The binder covers one continuous patch of the DUF7793 domain-containing protein from Candidatus Amesbacteria. One side of the patch is a helix carrying Val34, Lys35, Ser38, Ser41 and Val42. Beside it lie the Asn44-Arg45-Pro46 loop, Ile47 on a strand, the acidic stretch Glu73 to Glu75, then Val76, Asn77 and Arg104. The surface is mostly polar, with small nonpolar spots and charges of both signs. The binder is an antibody Fv, with its heavy chain (HC) over the helix and its light chain (LC) over the loops; HC CDR-H3 reaches between them. Every structure and binding outcome described here came from computational prediction, not from laboratory measurement. Residues are numbered sequentially along each chain.

Target sequence: MPNQVFLGEDGFIHNIVQGDQDATAAQYIHDQTVKLASQLSVSNRPIKILSDLTDIGKVDSNARRIASNIIQETEVNKVAIFGGNRLMRHMVNLVIKATGKTDRVRYFDAFDQAISWLKS

Starting design, VH and VL: VH: QVQLVQSGAEVKKPGASVKVSCKASGYTFTYYLMNWVRQAPGQGLEWMGNIYPKNGNTNYNEKFKNRVTMTRDTSTSTVYMELSSLRSEDTAVYYCARQNKRSFKYWGQGTLVTVSS VL: DIVMTQSPDSLAVSLGERATINCKSSQSLYDSDNGVNQLTWYQQKPGQPPKLLIYWASSRKSGVPDRFSGSGSGTDFTLTISSLQAEDVAVYYCQNNYDDTFTFGGGTKVEIK

Predicted structure:
Amino acid sequence: MPNQVFLGEDGFIHNIVQGDQDATAAQYIHDQTVKLASQLSVSNRPIKILSDLTDIGKVDSNARRIASNIIQETEVNKVAIFGGNRLMRHMVNLVIKATGKTDRVRYFDAFDQAISWLKS
Amino acid sequence: QVQLVQSGAEVKKPGASVKVSCKASGYTFTYYLMNWVRQAPGQGLEWMGNIYPKNGNTNYNEKFKNRVTMTRDTSTSTVYMELSSLRSEDTAVYYCARQNKRSFKYWGQGTLVTVSS
Amino acid sequence: DIVMTQSPDSLAVSLGERATINCKSSQSLYDSDNGVNQLTWYQQKPGQPPKLLIYWASSRKSGVPDRFSGSGSGTDFTLTISSLQAEDVAVYYCQNNYDDTFTFGGGTKVEIK
């Protein structure tokens, strides 16, 4: 399984997104993220997500919809996204803008910028 | 889609108990706290308490602490609220509501409990 | 307990006009760990359960029309309906979500003038 989802020692939910993303792959990320978010939520801890797209492949329309649904349906505090190529950055920013959550979901060029924003 | 379906209306005499059920579907039952909120006719909303279905832990409003019991059955995805020693002022619509973070995002349809002699 | 005080108790507004509802808490609702004000607004129409409109004082729930907005921080909060529609006739409640008392305001009934 190329995708990884875990709660890091930094208190952030980490998504490592690898390879082509179809509905099954995206659903795995969704289910694991909701599970970890529910644990944080019950303890009233902030839900902060770091998504690493460095090795992401092609993303189909079902995977984009599932990812957008997570953003729209969860009460996340912050989502930082980094990695990917120029086309992926453009697609991700369009999805972020369409959700209306630009104050809570952002794309960064580098890991250190993403981490700095999640800590702020 | 998330649904919370409550048991039907009840008529009780003072001194009796009532047990209202709330069946959840469309999500993982053990991931979210379930709250109970009541509303007397023509009045506002009053929080009664909540239960965490994963382990059964409860927090009760001090006003009801000695008379309310909340339980769950994870096999049927159902929470229960039992209110004992009923009085006429307990006449109200009782709602279950699923907690998302700290707000109550999904609500059951309500259960009217009427307490009369 | 955190006491939540809504004003006014009732409000009559002409169609298309602005409705403003105030909510004051007896102590700050700012949650520094989560970086949000723990204040929720609900709409309740006759014979229906409450519906969540706004969480964290100013974040609209998905599907809530843009004419609804929440503002304020700390102890003073406002729900604004920028252009009242007929379907907005309801009772509106604020709720403290900061501590485990989850206290509600007394409600504000909004009617067409």
């Amino acid at each position: 399984m190329p995708n990884q989802v875990f709660l890091g020692e930094d208190g952030f939910i980490h998504n490592i997104v690898q390879g082509d993303q179809d509905a099954t792959a995206a659903q795995y990320i969704h289910d694991q993220t909701v599970k970890l978010a529910s644990q944080l939520s019950v303890s009233n801890r902030p839900i902060k997500i770091l998504s690493d797209l460095t090795d992401i492949g092609k993303v189909d329309s079902n995977a984009r919809r599932i990812a957008s649904n997570i953003i729209q349906e969860t009460e996340v505090n912050k989502v930082a996204i980094f990695g990917g190529n120029r086309l992926m950055r453009h697609m991700v920013n369009l999805v972020i803008k369409a959700t209306g959550k630009t104050d809570r979901v952002r794309y960064f060029d580098a890991f250190d910028q993403a981490i700095s924003w999640l800590k702020s | 889609q998330v649904q919370l379906v409550q048991s039907g209306a009840e008529v009780k005499k003072p001194g009796a108990s009532v047990k209202v059920s709330c069946k959840a579907s469309g999500y993982t039952f053990t991931y979210y706290l379930m709250n109970w909120v009541r509303q007397a006719p023509g009045q506002g909303l009053e929080w009664m308490g909540n239960i965490y279905p994963k382990n059964g832990n409860t927090n009760y409003n001090e006003k009801f602490k000695n008379r309310v019991t909340m339980t769950r059955d994870t096999s049927t995805s159902t929470v229960y609220m039992e209110l004992s020693s009923l009085r006429s002022e307990d006449t109200a619509v009782y709602y279950c509501a699923r907690q998302n973070k700290r707000s109550f995002k999904y609500w059951g349809q309500g259960t009217l409990v009427t307490v009369s002699s | 307990d955190i006491v939540m005080t809504q004003s006014p108790d009732s409000l009559a507004v002409s169609l298309g006009e602005r409705a403003t509802i105030n909510c004051k808490s007896s102590q700050s609702l700012y949650d520094s760990d989560n970086g949000v004000n723990q204040l929720t607004w609900y709409q309740q129409k006759p014979g229906q359960p409450p519906k969540l409109l706004i969480y964290w004082a100013s974040s609209r729930k998905s599907g809530v029309p843009d004419r609804f907005s929440g503002s304020g921080s700390g102890t003073d909060f406002t729900l604004t309906i920028s252009s009242l529609q007929a379907e907005d006739v309801a009772v509106y409640y604020c709720q403290n979500n900061y501590d485990d008392t989850f206290t509600f305001g007394g409600g504000t009934k909004v009617e067409i003038k």

## Mutant 1: HC Y31Q

This CDR-H1 substitution was predicted to impair binding, so the starting design remained the running best. Tyr31 had packed against the target's Val34, Lys35 and Ser38, whereas Gln31 could not be placed reliably. A likely reason is that Gln's polar side chain is a poorer partner for the nonpolar part of this helix.

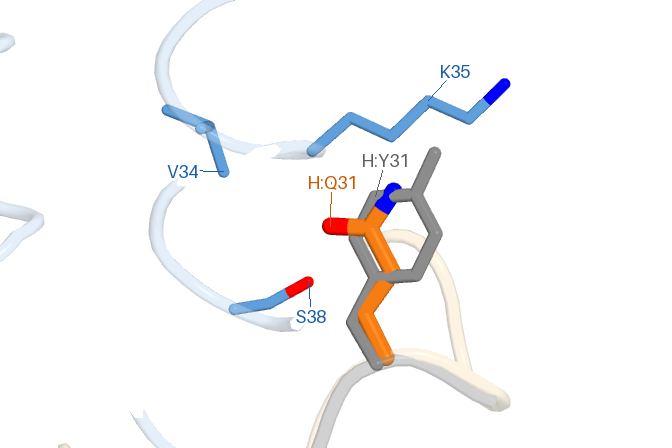
HC Y31Q near target Val34, Lys35 and Ser38, with the old side chain in gray, the new one in orange and target residues in blue. In every panel, a dashed line is a polar contact in that particular model; some don't hold up in repeat predictions, and the text doesn't count them.

## Mutant 2: HC Y32S/Y52F

Predicted affinity fell sharply with this pair, and the starting design was kept. Tyr32 in CDR-H1 had only grazed the target's Val34, while Tyr52 in CDR-H2 had packed on Val42. Neither replacement settled into a dependable position. Phe52 kept the aromatic ring, so the loss is not easily explained, and the two effects cannot be separated.

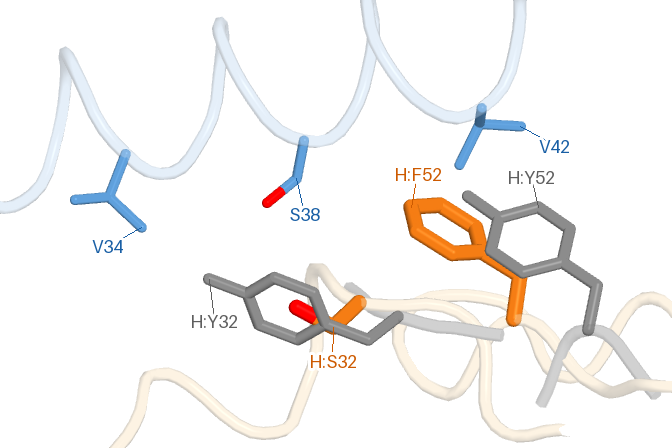
HC Y52F and Y32S beside target Val34, Ser38 and Val42.

## Mutant 3: LC D33E/N34D

Together, these CDR-L1 substitutions were predicted to impair binding; the starting design stayed in place. Asp33 had made slight contact with the target's Pro46. Asn34 did far more: its side chain hydrogen-bonded to both the backbone and side chain of Asn44, it packed on Pro46, and its own backbone hydrogen-bonded to Asn77. Neither new residue was positioned with confidence. Asp34's negative charge may have been a poor substitute for Asn's neutral amide, though the pair leaves that open.

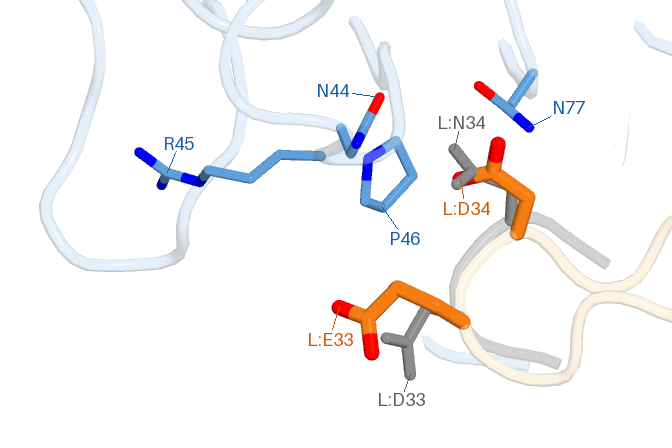
LC N34D and D33E facing target Asn44, Arg45, Pro46 and Asn77.

## Mutant 4: LC N34G

Predicted affinity also fell with this single substitution, leaving the starting design as the running best. Gly has no side chain with which to replace Asn34's hydrogen bonds to the target's Asn44 or its packing on Pro46, which probably accounts for the loss. The model gave Gly34 no reliable placement either.

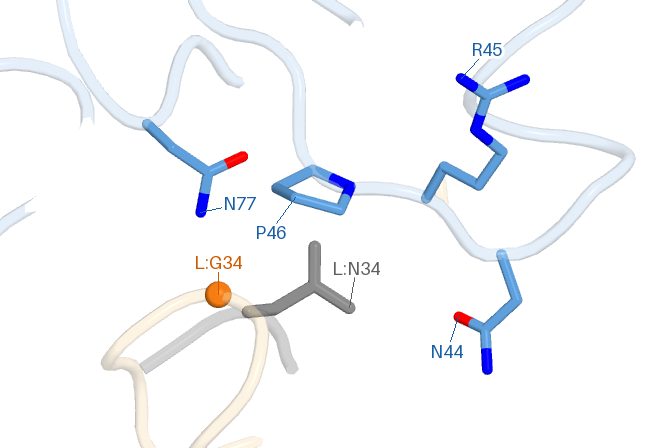
LC N34G at the target loop formed by Asn44, Arg45 and Pro46, with Asn77 nearby.

## Mutant 5: HC Y31L/Y52R

The double mutant was predicted to impair binding, and the starting design was retained. Tyr31's packing on the target's Val34, Lys35 and Ser38 and Tyr52's packing on Val42 both gave way to uncertain placements. Arg52 put a positive charge where an uncharged ring had met nonpolar Val42, a plausible source of trouble, but this mutant alone could not show which substitution was responsible.

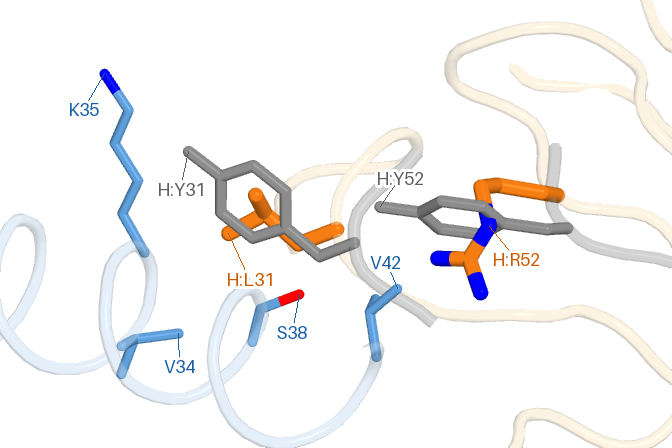
HC Y31L and Y52R over target Val34, Lys35, Ser38 and Val42.

## Mutant 6: HC Y31I, LC R60K

This combination, too, was predicted to impair binding; the starting design carried on. Ile31 did not reproduce Tyr31's contacts with the target's Val34, Lys35 and Ser38 in any dependable way. LC Arg60, in CDR-L2, had no steady contact to lose, and Lys60 kept its positive charge. Ile is nonpolar, so polarity does not explain the result, and the contacts offer no firmer answer.

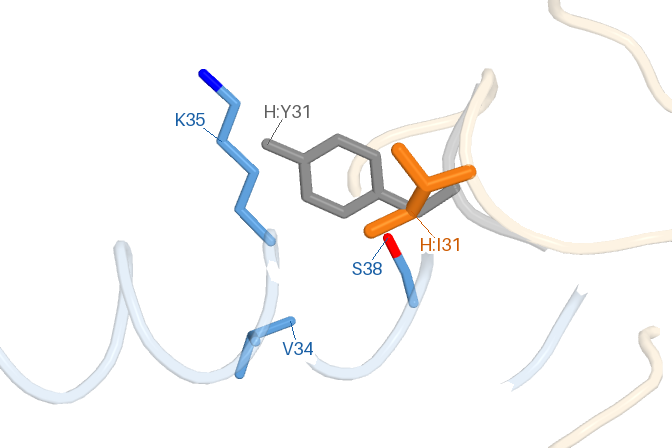
HC Y31I laid onto the earlier design's pose, near target Val34, Lys35 and Ser38.

## Mutant 7: HC K105M, LC D31N

Predicted affinity dropped by a large margin, so the starting design was kept again. HC Lys105, in CDR-H3, had formed a salt bridge with the target's Glu73; LC Asp31, in CDR-L1, had hydrogen-bonded to Asn44. Neither replacement was confidently placed. Uncharged Met cannot form a salt bridge, which may have contributed, but the cost could not be divided between the two.

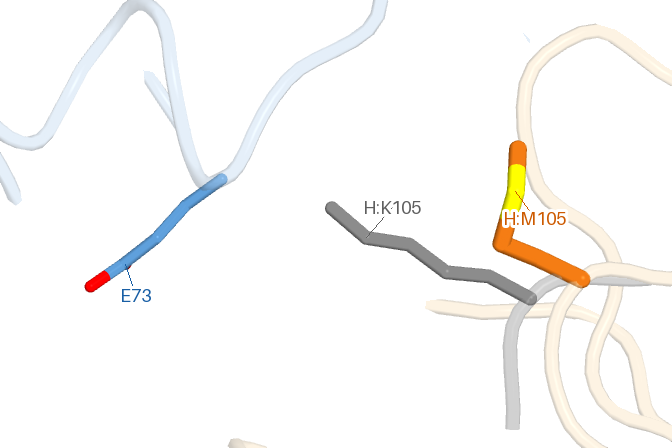
HC K105M opposite target Glu73.

## Mutant 8: HC Y31L

Alone, this substitution was predicted to improve binding, and it became the running best. Leu31 packed only on the target's Ser38, giving up Tyr31's contacts with Val34 and Lys35, so the contacts do not explain the gain. Mutant 5 had joined the same Leu to Y52R in the same background and done worse, which points to Arg52 as the harmful part of that pair.

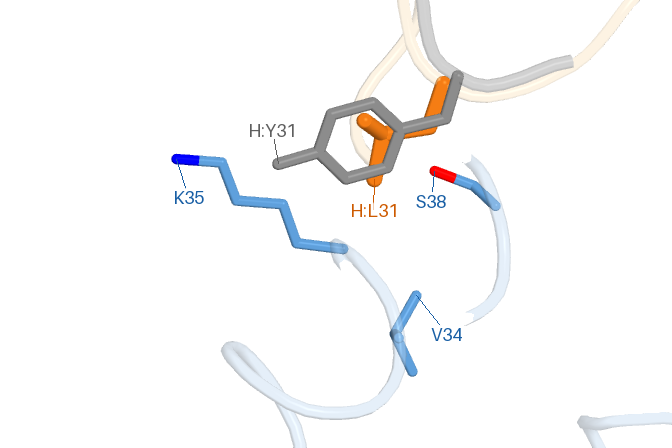
HC Y31L beside target Val34, Lys35 and Ser38.

## Mutant 9: HC S103T

This CDR-H3 substitution was predicted to impair binding severely, and the Leu31 design remained the running best. Thr103 kept Ser103's hydrogen bond to the target's Glu75 and even packed against that residue. Nothing in these contacts accounts for so large a loss.

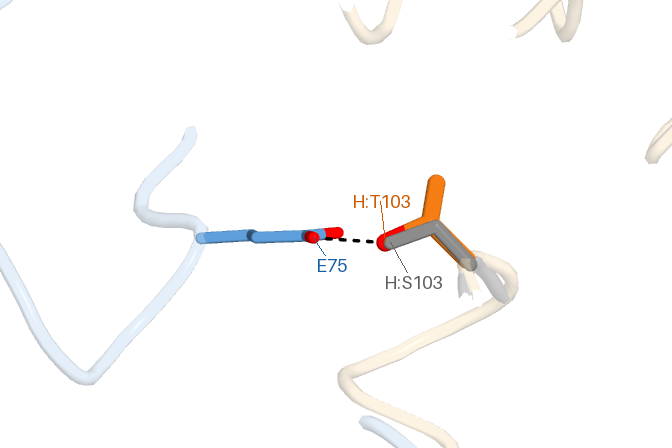
HC S103T at target Glu75.

## Mutant 10: HC Y52L/S103F

Predicted affinity was essentially unchanged, so the Leu31 design was retained. Leu52 still packed on the target's Val42, as Tyr52 had. Phe103 exchanged Ser103's hydrogen bond to Glu75 for packing on it. Nearby, HC Lys101 lost its packing on Ser41 and Glu75 but gained a hydrogen bond to Asn77, and HC Lys105 formed a salt bridge with Glu75. These gains and losses may have offset one another.

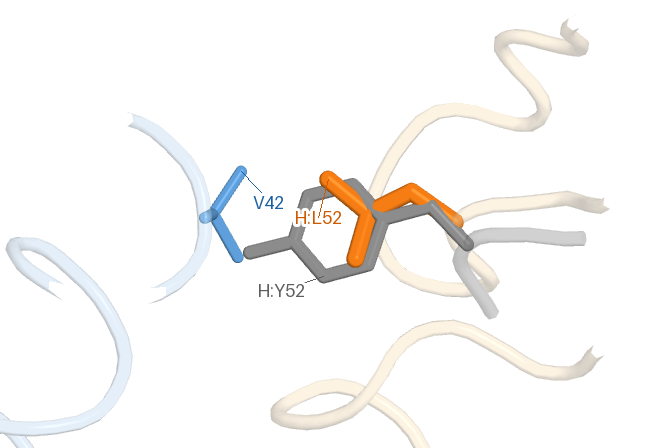
HC Y52L against target Val42.

## Mutant 11: HC K101R/S103N

This CDR-H3 pair was predicted to improve binding by a large margin and became the running best, joining Leu31. Lys101 had packed on the target's Ser41, Ile47 and Glu75, with its side chain hydrogen-bonded to the backbone of Arg45. Arg101 still packed on Ile47 and Glu75, but its side chain now hydrogen-bonded to the Glu75 backbone and to Asn77, while its own backbone bonded to Ser41. Asn103 preserved the hydrogen bond to Glu75. LC Tyr55 lost a hydrogen bond to the target's own Lys101. Arg's capacity for several hydrogen bonds probably helped, though the pair did not isolate its share.

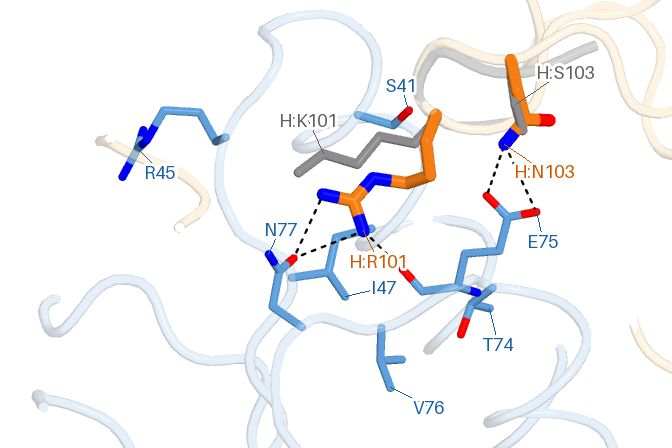
HC K101R and S103N among target Ser41, Arg45, Ile47, Thr74, Glu75, Val76 and Asn77.

## Mutant 12: HC R101H

With Asn103 left in place, this single substitution was predicted to impair binding greatly; the Arg101 design stayed the running best. His101 packed on the target's Ser41, Asn44 and Ile47 and hydrogen-bonded to the Arg45 backbone, but lost Arg101's contacts with Glu75 and Asn77. HC Arg102 and LC Asp31 also lost contacts with Asn44, and LC Tyr55 lost a hydrogen bond to Arg104. His is shorter than Arg and less reliably charged, a likely handicap beside Glu75.

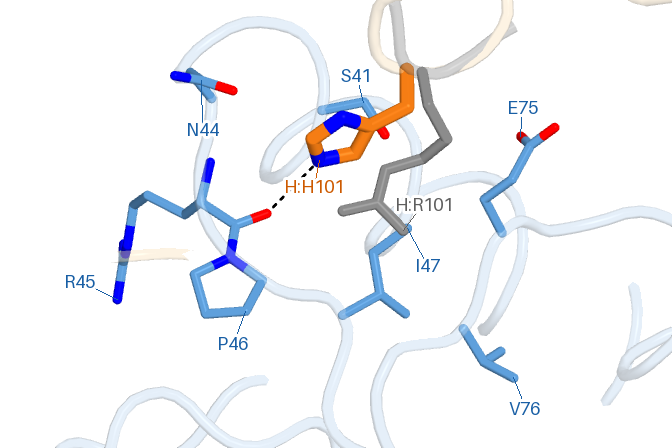
HC R101H near target Ser41, Asn44, Arg45, Pro46, Ile47, Glu75 and Val76.

## Mutant 13: HC L31E/R101N

Predicted affinity fell steeply with this pair, and the running best did not change. Leu31's packing on the target's Ser38 and Arg101's network around Ser41, Ile47, Glu75 and Asn77 were both replaced by unreliable placements. Asn is shorter than Arg and uncharged, so it probably could not take over that role; Glu31's separate effect remains unknown.

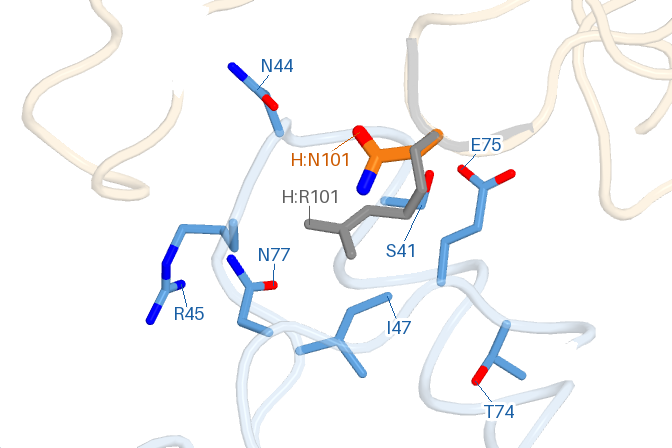
HC R101N laid onto the earlier design's pose, near target Ser41, Asn44, Arg45, Ile47, Thr74, Glu75 and Asn77.

## Mutant 14: LC D33E

Predicted affinity held level, so the running best was kept. Glu33 packed on the target's Pro46, where Asp33 had made only slight contact. The negative charge was conserved, and the extra packing brought no predicted benefit.

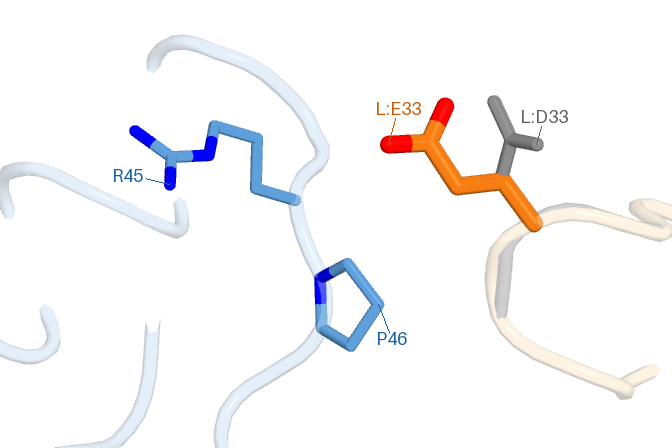
LC D33E beside target Arg45 and Pro46.

## Mutant 15: HC L31Y

Restoring the original Tyr made no clear difference to predicted affinity, and the Leu31 design was retained. Tyr31 regained packing on the target's Val34 and Lys35 as well as Ser38, yet the wider contact gave no predicted advantage. Leu's earlier benefit therefore seems to depend on the residues around it.

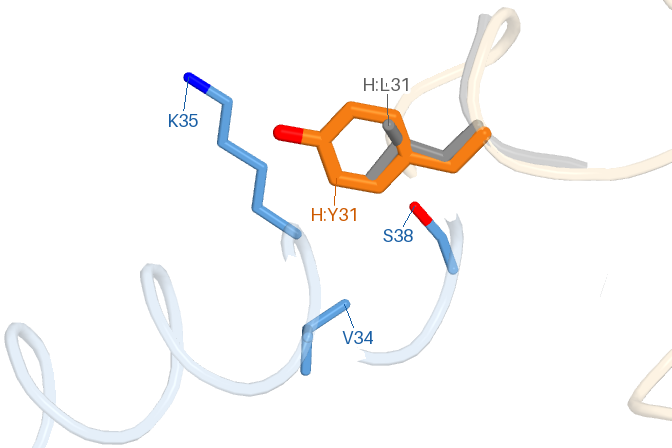
HC L31Y over target Val34, Lys35 and Ser38.

## The final design

The overall best was the mutant 11 design, carrying HC Y31L/K101R/S103N, with predicted affinity far above that of the starting design.

Final design, VH and VL: VH: QVQLVQSGAEVKKPGASVKVSCKASGYTFTLYLMNWVRQAPGQGLEWMGNIYPKNGNTNYNEKFKNRVTMTRDTSTSTVYMELSSLRSEDTAVYYCARQNRRNFKYWGQGTLVTVSS VL: DIVMTQSPDSLAVSLGERATINCKSSQSLYDSDNGVNQLTWYQQKPGQPPKLLIYWASSRKSGVPDRFSGSGSGTDFTLTISSLQAEDVAVYYCQNNYDDTFTFGGGTKVEIK

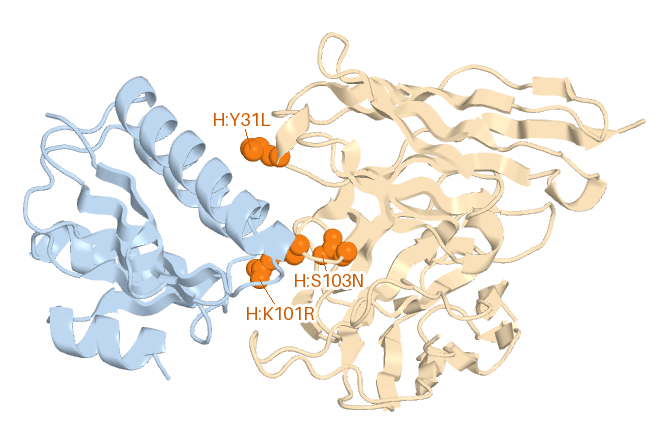
The whole final complex, with the target in pale blue, the binder in pale orange and the side chains that differ from the start as orange spheres.

## What this target wants from a binder

The predictions favor HC Arg101 as the center of the interface, where a long, positively charged side chain can reach Glu75 and Asn77 beside Ile47. His was far worse there, and Asn was far worse in a pair. At HC 103, Asn belongs to the best design, but its own contribution was never isolated; Thr is best avoided, for reasons the contacts do not reveal.

LC Asn34 is worth keeping for its neutral amide, which meets Asn44: Gly impaired predicted binding alone, and Asp did so alongside D33E. At LC 33, either acid appears acceptable.

Over the helix, HC 31 favors Leu or Tyr, which were about equal in the final background, while Gln was worse. Ile and Glu fared badly only in combinations, so the case against them is weaker. HC 52 should offer Val42 an uncharged side chain: Tyr served well, Leu was tolerated alongside S103F, and Arg appears harmful. Phe is unresolved, having been tried only with Y32S.

HC Lys105 and LC Asp31 are prudent to keep, since losing both together was costly, though neither was tested alone.